Fitting a nanobody to a helical face of a bacterial M24 peptidase domain

The chemical problem at this site was to cover exposed hydrocarbon while accommodating the charges around it. The target, a bacterial peptidase M24 domain-containing protein, offered a mostly helical surface where nonpolar side chains lay among acidic and basic ones. All structures and binding effects here were computed rather than measured, and may be mistaken.

Target sequence: MVDSRTQEIWNAVRDARDAAVTFLREQFELGGEVRGYEVDQVARALIVDRGYGEYFVHRTGHSMDIDLHGSGPNLDNLETRDDRLLVPGIGFSVEPGIYIPDEIGVRSEINVYWGPDGPEVSPRDIQQEIFLLMDV

Starting nanobody: DVQLVESGGGLVQPGGSLRLSCAASGDHSSSFLMGWYRQAPGKQRELVATIFFGPEPSYADSVKGRFTISRDNAKNTVYLQMNSLRPEDTAVYYCNALVSSRYYGAGFYWGQGTLVTVSS

A model of the two together, with the target as the first chain:
């Protein structure tokens, strides 16, 4: 049985991930430009609002290409304010996480392709609930 | 369900001031990105100002130095203080919010708008 605090932390991570995707979709529909730091602001602001901001200790995501870490814009307003535009044809991760020392760490990662018809998320079956891990 | 209600619009002379308010209501939800957009007759809706949950406001170039966005997180309310108003600021002003709810997920919500008329 997942306790209520663990569920709350997972919900914050899930909701931050989903808020970033919703922001990307809305900005595409409005014809607006999106910069990498803005996506981090969305995910980070949600986690701060839920009371876990000090435990979100990395950027929201990074650019991807043939190599795991690409040279394009990162979703970063933590270590660097990445103000480069998300341009069509790039991919990046969206992977907010909360890590409380000696207690719990939770992260959820999806990948987004910024396509000509809008952002495309993979995998299609995005994790919606936390799994209980059983010791074997 | 989330509802956004704007208020504070009206008729004002050039050089005057108005303060718009937008209250977000809804059970079990947080509005962590709120903003103001405006639409003049015959024009497209345009960004005026945005504010995240913390003090990180952003402004369109046309309003910098004249408009100030702020929020009261306890009231889930965003404000737009408009000073040194000009006739070109005449528009319907719309509030929006990016809201997250565990029942509805994340979504953008819009108010119905409040009219600001700046006339000499």
């Amino acid at each position: 049985m997942v306790d209520s605090r663990t569920q709350e932390i997972w919900n914050a991570v899930r909701d931050a991930r989903d808020a970033a995707v919703t922001f990307l979709r809305e900005q595409f529909e409005l014809g607006g430009e999106v910069r990498g730091y803005e996506v981090d602001q969305v995910a980070r602001a949600l986690i701060v609002d839920r009371g876990y901001g000090e435990y979100f200790v990395h950027r929201t995501g990074h650019s991807m290409d043939i190599d795991l870490h690409g040279s394009g814009p990162n979703l970063d307003n933590l270590e660097t304010r990445d103000d480069r535009l998300l341009v069509p044809g790039i991919g990046f991760s969206v992977e907010p996480g909360i890590y409380i020392p000696d207690e719990i760490g939770v992260r959820s990662e999806i990948n987004v392709y910024w396509g000509p018809d809008g952002p495309e998320v993979s995998p299609r079956d995005i994790q919606q609930e936390i799994f209980l891990l059983m010791d074997v | 369900d989330v509802q956004l209600v704007e208020s504070g619009g009206g008729l004002v002379q050039p050089g005057g001031s108005l303060r718009l308010s937008c209250a977000a209501s809804g059970d079990h939800s947080s509005s962590f990105l709120m903003g103001w957009y405006r639409q003049a007759p015959g024009k497209q809706r345009e960004l005026v100002a945005t504010i995240f949950f913390g003090p990180e406001p952003s402004y369109a170039d046309s309003v910098k130095g004249r408009f100030t966005i702020s929020r009261d997180n306890a009231k889930n309310t965003v404000y737009l203080q408009m000073n040194s108003l000009r006739p070109e600021d005449t528009a319907v002003y719309y509030c929006n919010a990016l809201v997250s709810s565990r029942y509805y997920g994340a979504g953008f919500y819009w108010g119905q708008g409040t009219l600001v008329t700046v006339s000499s």

Numbering ran sequentially along each chain and followed no antibody scheme. At the start, the binder's CDR1 loop met target Phe23 and the stretch from Val42 to Asp49, CDR2 lay along target Gln41 to Asp49, and CDR3 covered target Ala19 to Glu26. Every mutation was made in the binder, and each variant was compared with the template, the best design up to that point.

The first variant was Leu33Val + Ser100Tyr + Phe108His. Leu33 in CDR1 had rested on target Phe23. In CDR3, Ser100 had grazed target Asp15, Leu46 and Arg50, while Phe108 had covered Thr22, Phe23 and Glu26. Predicted binding was much weaker, and no reliable pose emerged. A shorter side chain and a more polar ring may both have left target Phe23 poorly covered.

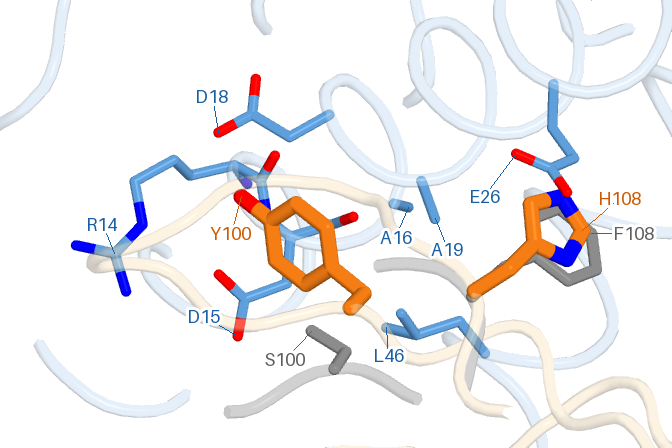
Phe108His and Ser100Tyr overlaid on the template's pose near target Asp15, Glu26 and Leu46, with old side chains gray, new ones orange and target residues blue. Each close-up shows one of several predicted models, with close polar atoms joined by dashes; some don't hold up in repeat predictions, and the text doesn't count them.

Phe52Asn + Phe53Leu replaced two CDR2 rings, the first lying against target Gln41, Val42 and Ala45, the second against Asp49. This variant ranked far lower and could not be placed with confidence. Small, polar asparagine was probably a poor cover for valine and alanine.

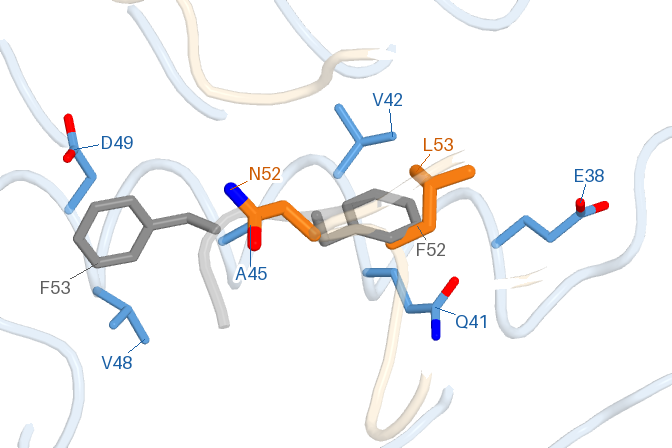
Phe52Asn and Phe53Leu overlaid on the template's pose beside target Gln41, Val42, Ala45 and Asp49.

Leu98Ile + Ser100Arg + Phe108Tyr altered CDR3. Leu98 had brushed target Ala19, Thr22 and Val42, Ser100 had sat near Arg50, and Phe108 had lain over Phe23. The result was a poorer predicted binder with an uncertain pose. Arginine might have been repelled by target Arg50, or isoleucine's branching might have fitted badly.

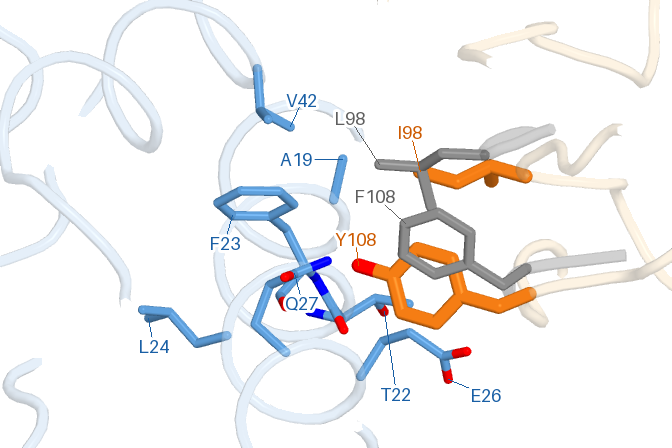
Phe108Tyr and Leu98Ile overlaid on the template's pose near target Ala19, Thr22, Phe23 and Val42.

Ser100Ala + Phe108Arg removed a hydroxyl near target Arg50 and put a charge where a ring had covered target Thr22, Phe23 and Glu26. The pair was predicted to be very harmful, leaving no dependable pose. Arginine could in principle pair with Glu26, but that presumably would not repay the lost aromatic packing.

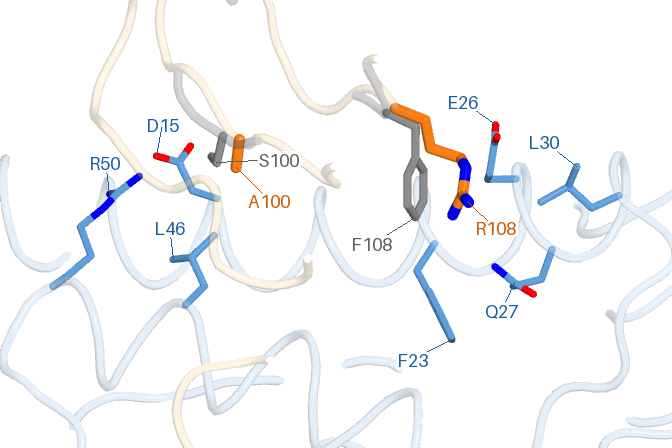
Phe108Arg and Ser100Ala overlaid on the template's pose near target Phe23, Glu26 and Arg50.

In Phe32Gln + Gly107Tyr, the CDR1 ring had lain on target Val42, Ala45 and Leu46, whereas the CDR3 glycine had no lasting partner. Affinity was expected to fall sharply, and the binder's placement was unresolved. An amide would suit that nonpolar patch poorly, although replacing glycine could also have distorted CDR3.

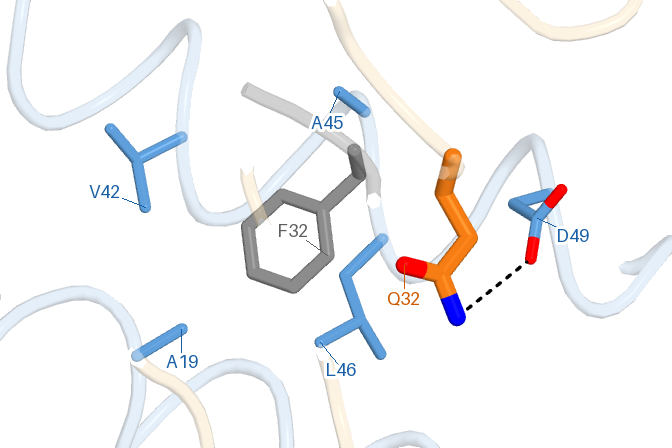
Phe32Gln beside target Val42, Ala45, Leu46 and Asp49.

Leu33Pro + Phe108Ile changed two side chains that had both touched target Phe23. The variant ranked far below the template and yielded no trustworthy pose. Nonpolar character alone was apparently insufficient: proline restricts the backbone, and isoleucine lacks the broad face of a ring.

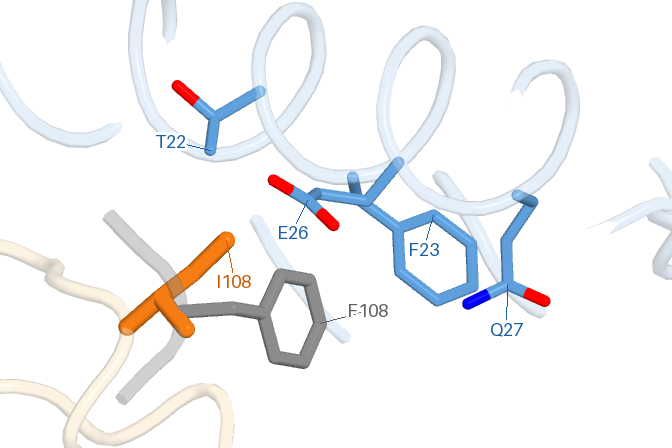
Phe108Ile beside target Thr22, Phe23 and Glu26.

Ser100Lys + Ala106Ser changed the CDR3 serine that had skimmed target Asp15, Leu46 and Arg50, and the alanine that had sat on Ala19. Predicted binding was about the same, and the template was kept. The pose, however, was different. Lys100 lay against target Phe23, Gln27 and Glu38, forming a salt bridge with Glu38 and a hydrogen bond to the backbone of Glu33. Ser106 hydrogen-bonded to target Tyr37, Glu38 and Gln41. The tie therefore said little about how either residue would suit the original pose.

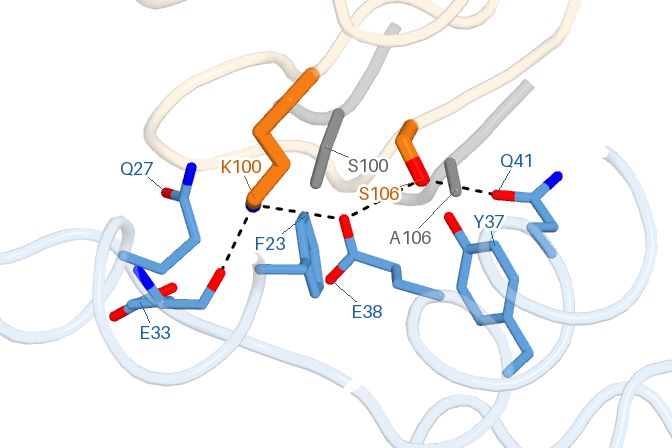
Ser100Lys and Ala106Ser near target Phe23, Glu33, Glu38 and Gln41, with the old binder overlaid on the new pose.

Phe52Met + Phe53Tyr + Phe108Thr replaced the rings that had met target Val42, Asp49 and Phe23, respectively. This was a far poorer predicted binder, with no credible pose. Threonine was probably too small to cover Phe23, though this variant alone could not clear the CDR2 mutations.

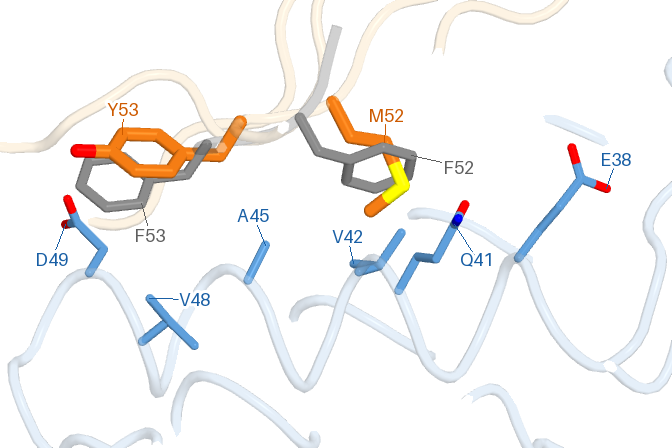
Phe52Met and Phe53Tyr beside target Gln41, Val42, Ala45 and Asp49.

Phe52Met + Phe53Tyr + Glu56Asp repeated those CDR2 mutations, left Phe108 alone, and shortened a CDR2 glutamate that had only just reached target Gln41. It ranked level with the template and was not adopted. Met52 lay on target Gln41 and Val42, Tyr53 grazed Asp49, and Asp56 formed a hydrogen bond to Gln41 and a salt bridge with Arg81, in a target loop. The comparison cast suspicion on Thr108 in the previous variant, although Asp56 might also have offset a cost here.

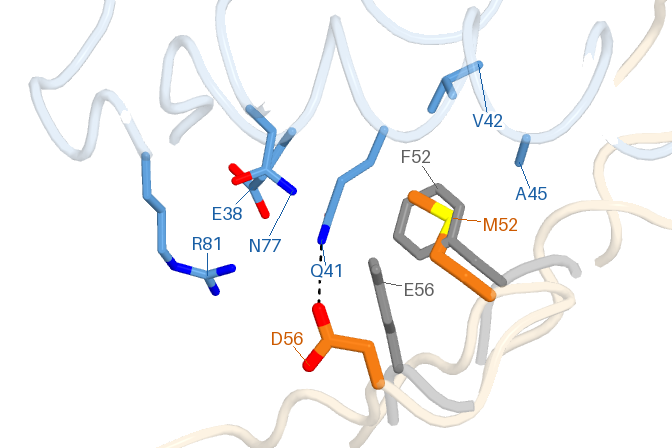
Phe52Met and Glu56Asp near target Gln41, Val42 and Arg81.

Ser30Thr + Phe52Leu + Ala106Tyr touched all three loops. Ser30 had hydrogen-bonded to target Asp49, Phe52 had covered Gln41, Val42 and Ala45, and Ala106 had met Ala19. Together the mutations were expected to reduce affinity greatly, and no pose was well supported. A tyrosine crowding the close approach between two alanines was one plausible cause.

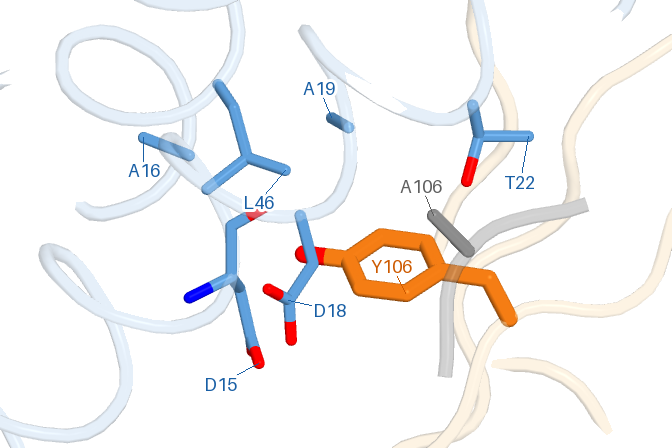
Ala106Tyr near target Asp15, Ala19 and Thr22.

Phe32Tyr + Phe52Tyr added a hydroxyl to each of the rings sharing target Val42 and Ala45. Predicted binding became much weaker, with no convincing pose. Burying a hydroxyl without a partner is costly, and either ring may have lacked room for the extra atom.

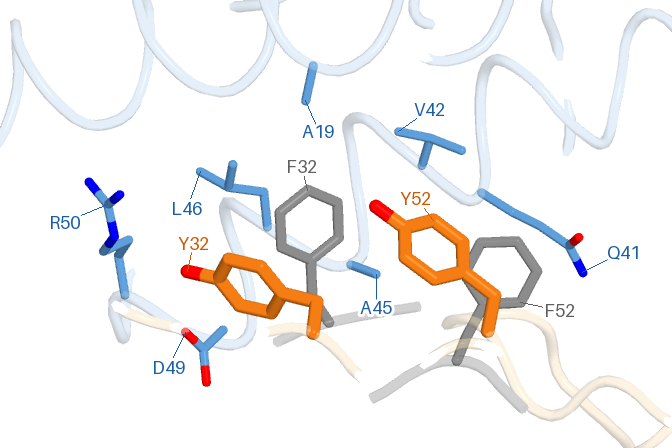
Phe52Tyr and Phe32Tyr overlaid on the template's pose beside target Val42, Ala45 and Leu46.

Gly54Asp + Glu56Asp changed CDR2, where the glycine had no regular target contact and the glutamate had brushed target Gln41. The variant ranked higher and became the template. Asp54 stayed clear of the target, while Asp56 again engaged Gln41 and Arg81. Binder Phe52 also gained contact with target Glu38, and binder Arg102 with target Arg50. The shorter acid seemed well placed for its partners, but Asp54 could have contributed by shaping the loop.

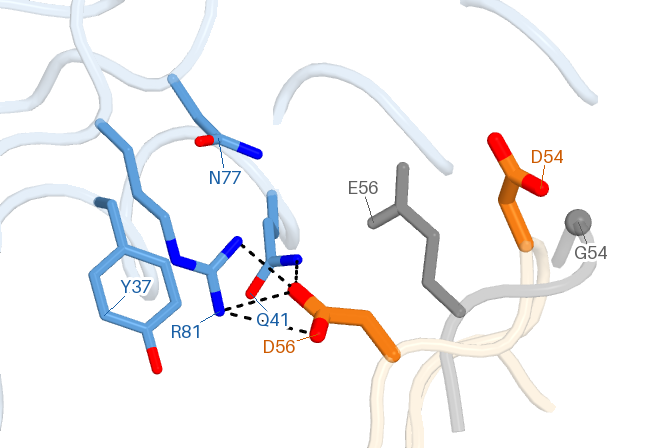
Glu56Asp and Gly54Asp near target Tyr37, Gln41 and Arg81.

Phe32His + Phe52Arg + Asp56Leu followed. In the new template, Phe32 had touched target Ala45, Leu46 and Asp49, Phe52 had touched Glu38, Gln41 and Val42, and Asp56 had bonded with Gln41 and Arg81. The combination was predicted to be severely harmful and gave no reliable pose. It likely mismatched the chemistry twice, offering polar groups to hydrocarbon and hydrocarbon to a charge.

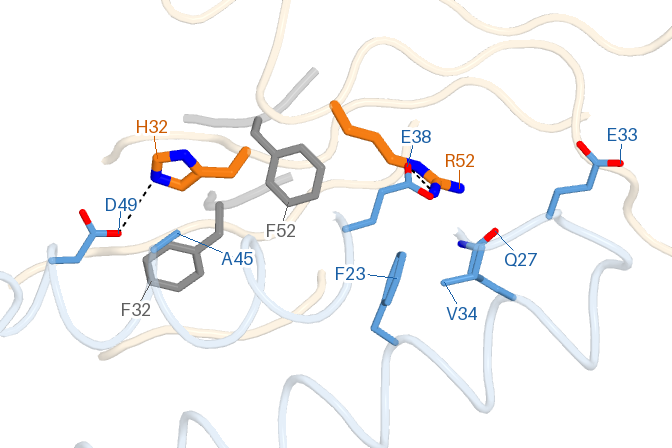
Phe52Arg and Phe32His, shown with target Phe23, Glu38, Ala45 and Asp49.

Phe52Met + Pro57Thr + Phe108Tyr altered the rings over target Val42 and Phe23, along with a CDR2 proline that had no persistent contact. The set was predicted to be harmless but no improvement, so the template stood. Met52 touched only target Gln41, Thr57 found no partner, and Tyr108 kept Thr22, Phe23 and Glu26. A six-membered ring at 108 thus seemed to tolerate a hydroxyl, suggesting that Ile98 or Arg100 had caused the earlier loss with Tyr108.

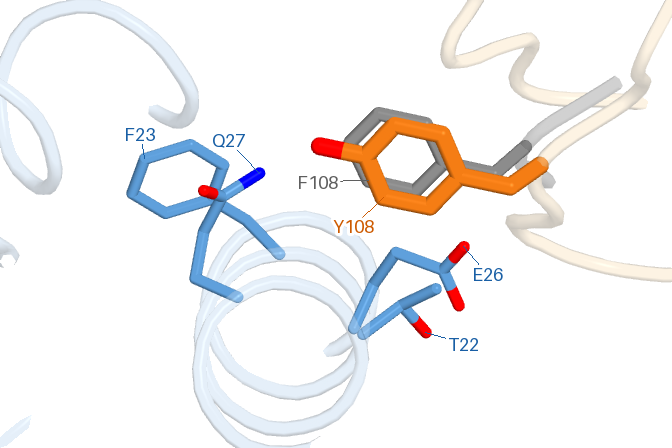
Phe108Tyr beside target Thr22, Phe23 and Glu26.

Phe32Leu + Phe52Met + Tyr104Met exchanged aromatic side chains for aliphatic ones. Phe32 had lain on target Ala45, Leu46 and Asp49, Phe52 on Glu38, Gln41 and Val42, and Tyr104 in CDR3 had made no steady contact. This was a better predicted binder, and all three mutations entered the template. Leu32 retained target Ala45 and Leu46, Met52 kept its predecessor's partners, and Met104 remained unengaged. The backbone of binder Ser101 gained a hydrogen bond to target Arg50. Less bulky nonpolar groups may have let the loops settle better, but no single mutation could be credited.

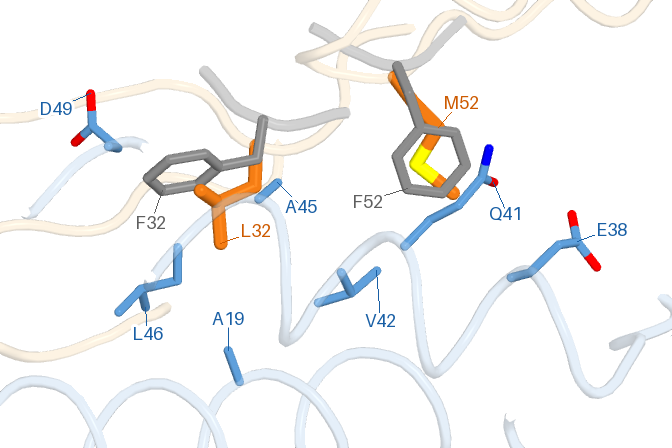
Phe52Met and Phe32Leu beside target Gln41, Val42, Ala45 and Leu46.

Phe53Val + Gly107Arg changed two marginal positions: the ring had by now only skimmed target Ala45 and Asp49, and the glycine had grazed Thr22. The pair was expected to enhance affinity and was carried forward. Val53 lightly touched target Ala45, Arg107 had no stable partner, and binder Met52 lost contact with target Glu38 and Val42. These contacts did not explain the gain.

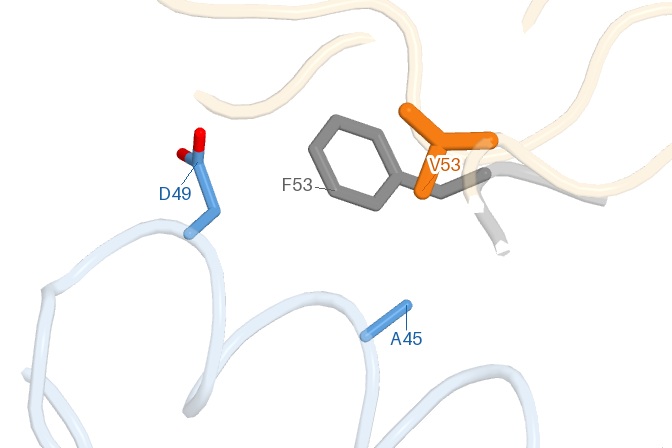
Phe53Val beside target Ala45 and Asp49.

That variant was the best overall. It carried Phe32Leu + Phe52Met + Phe53Val + Gly54Asp + Glu56Asp + Tyr104Met + Gly107Arg and ranked far higher than the start, with a confidently predicted interface.

Final nanobody: DVQLVESGGGLVQPGGSLRLSCAASGDHSSSLLMGWYRQAPGKQRELVATIMVDPDPSYADSVKGRFTISRDNAKNTVYLQMNSLRPEDTAVYYCNALVSSRYMGARFYWGQGTLVTVSS

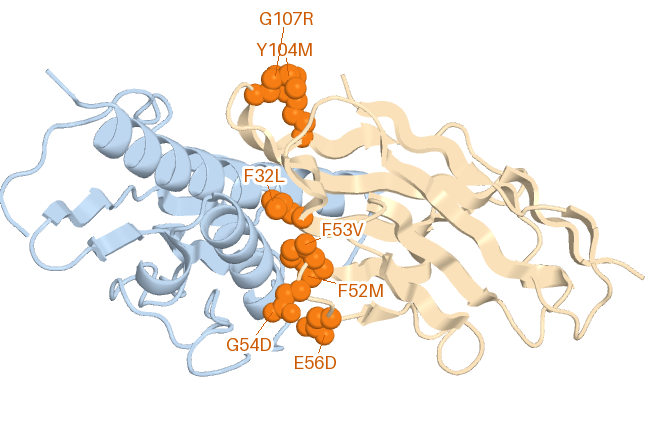
The whole final complex, with the target pale blue, the binder pale orange and side chains that differ from the start as orange spheres.

The predictions favored a nonpolar center with well-placed polar partners around it. Target Phe23 was covered by binder Leu33 and a ring at 108, preferably phenylalanine, with tyrosine tolerated. Target Ala45 and Leu46 suited leucine at 32, binder Leu98 met target Val42, and small Ala106 fitted against target Ala19. Position 52, beside target Gln41, accepted methionine or phenylalanine, while 53 needed no ring.

At the edges, the favored design paired binder Asp56 with target Gln41 and Arg81, binder Ser30 with target Asp49, and binder Ser100 and the Ser101 backbone with target Arg50. The framework also took part: binder Tyr37 and Trp110 hydrogen-bonded to target Gln27 and Glu26, respectively, and both leaned on target Leu30.

The predictions argued against polar or charged groups at 32 and 52, anything other than a six-membered ring at 108, shortening Leu33, and bulk at 106. Because every variant combined mutations, these cautions remained inferences rather than separately tested rules.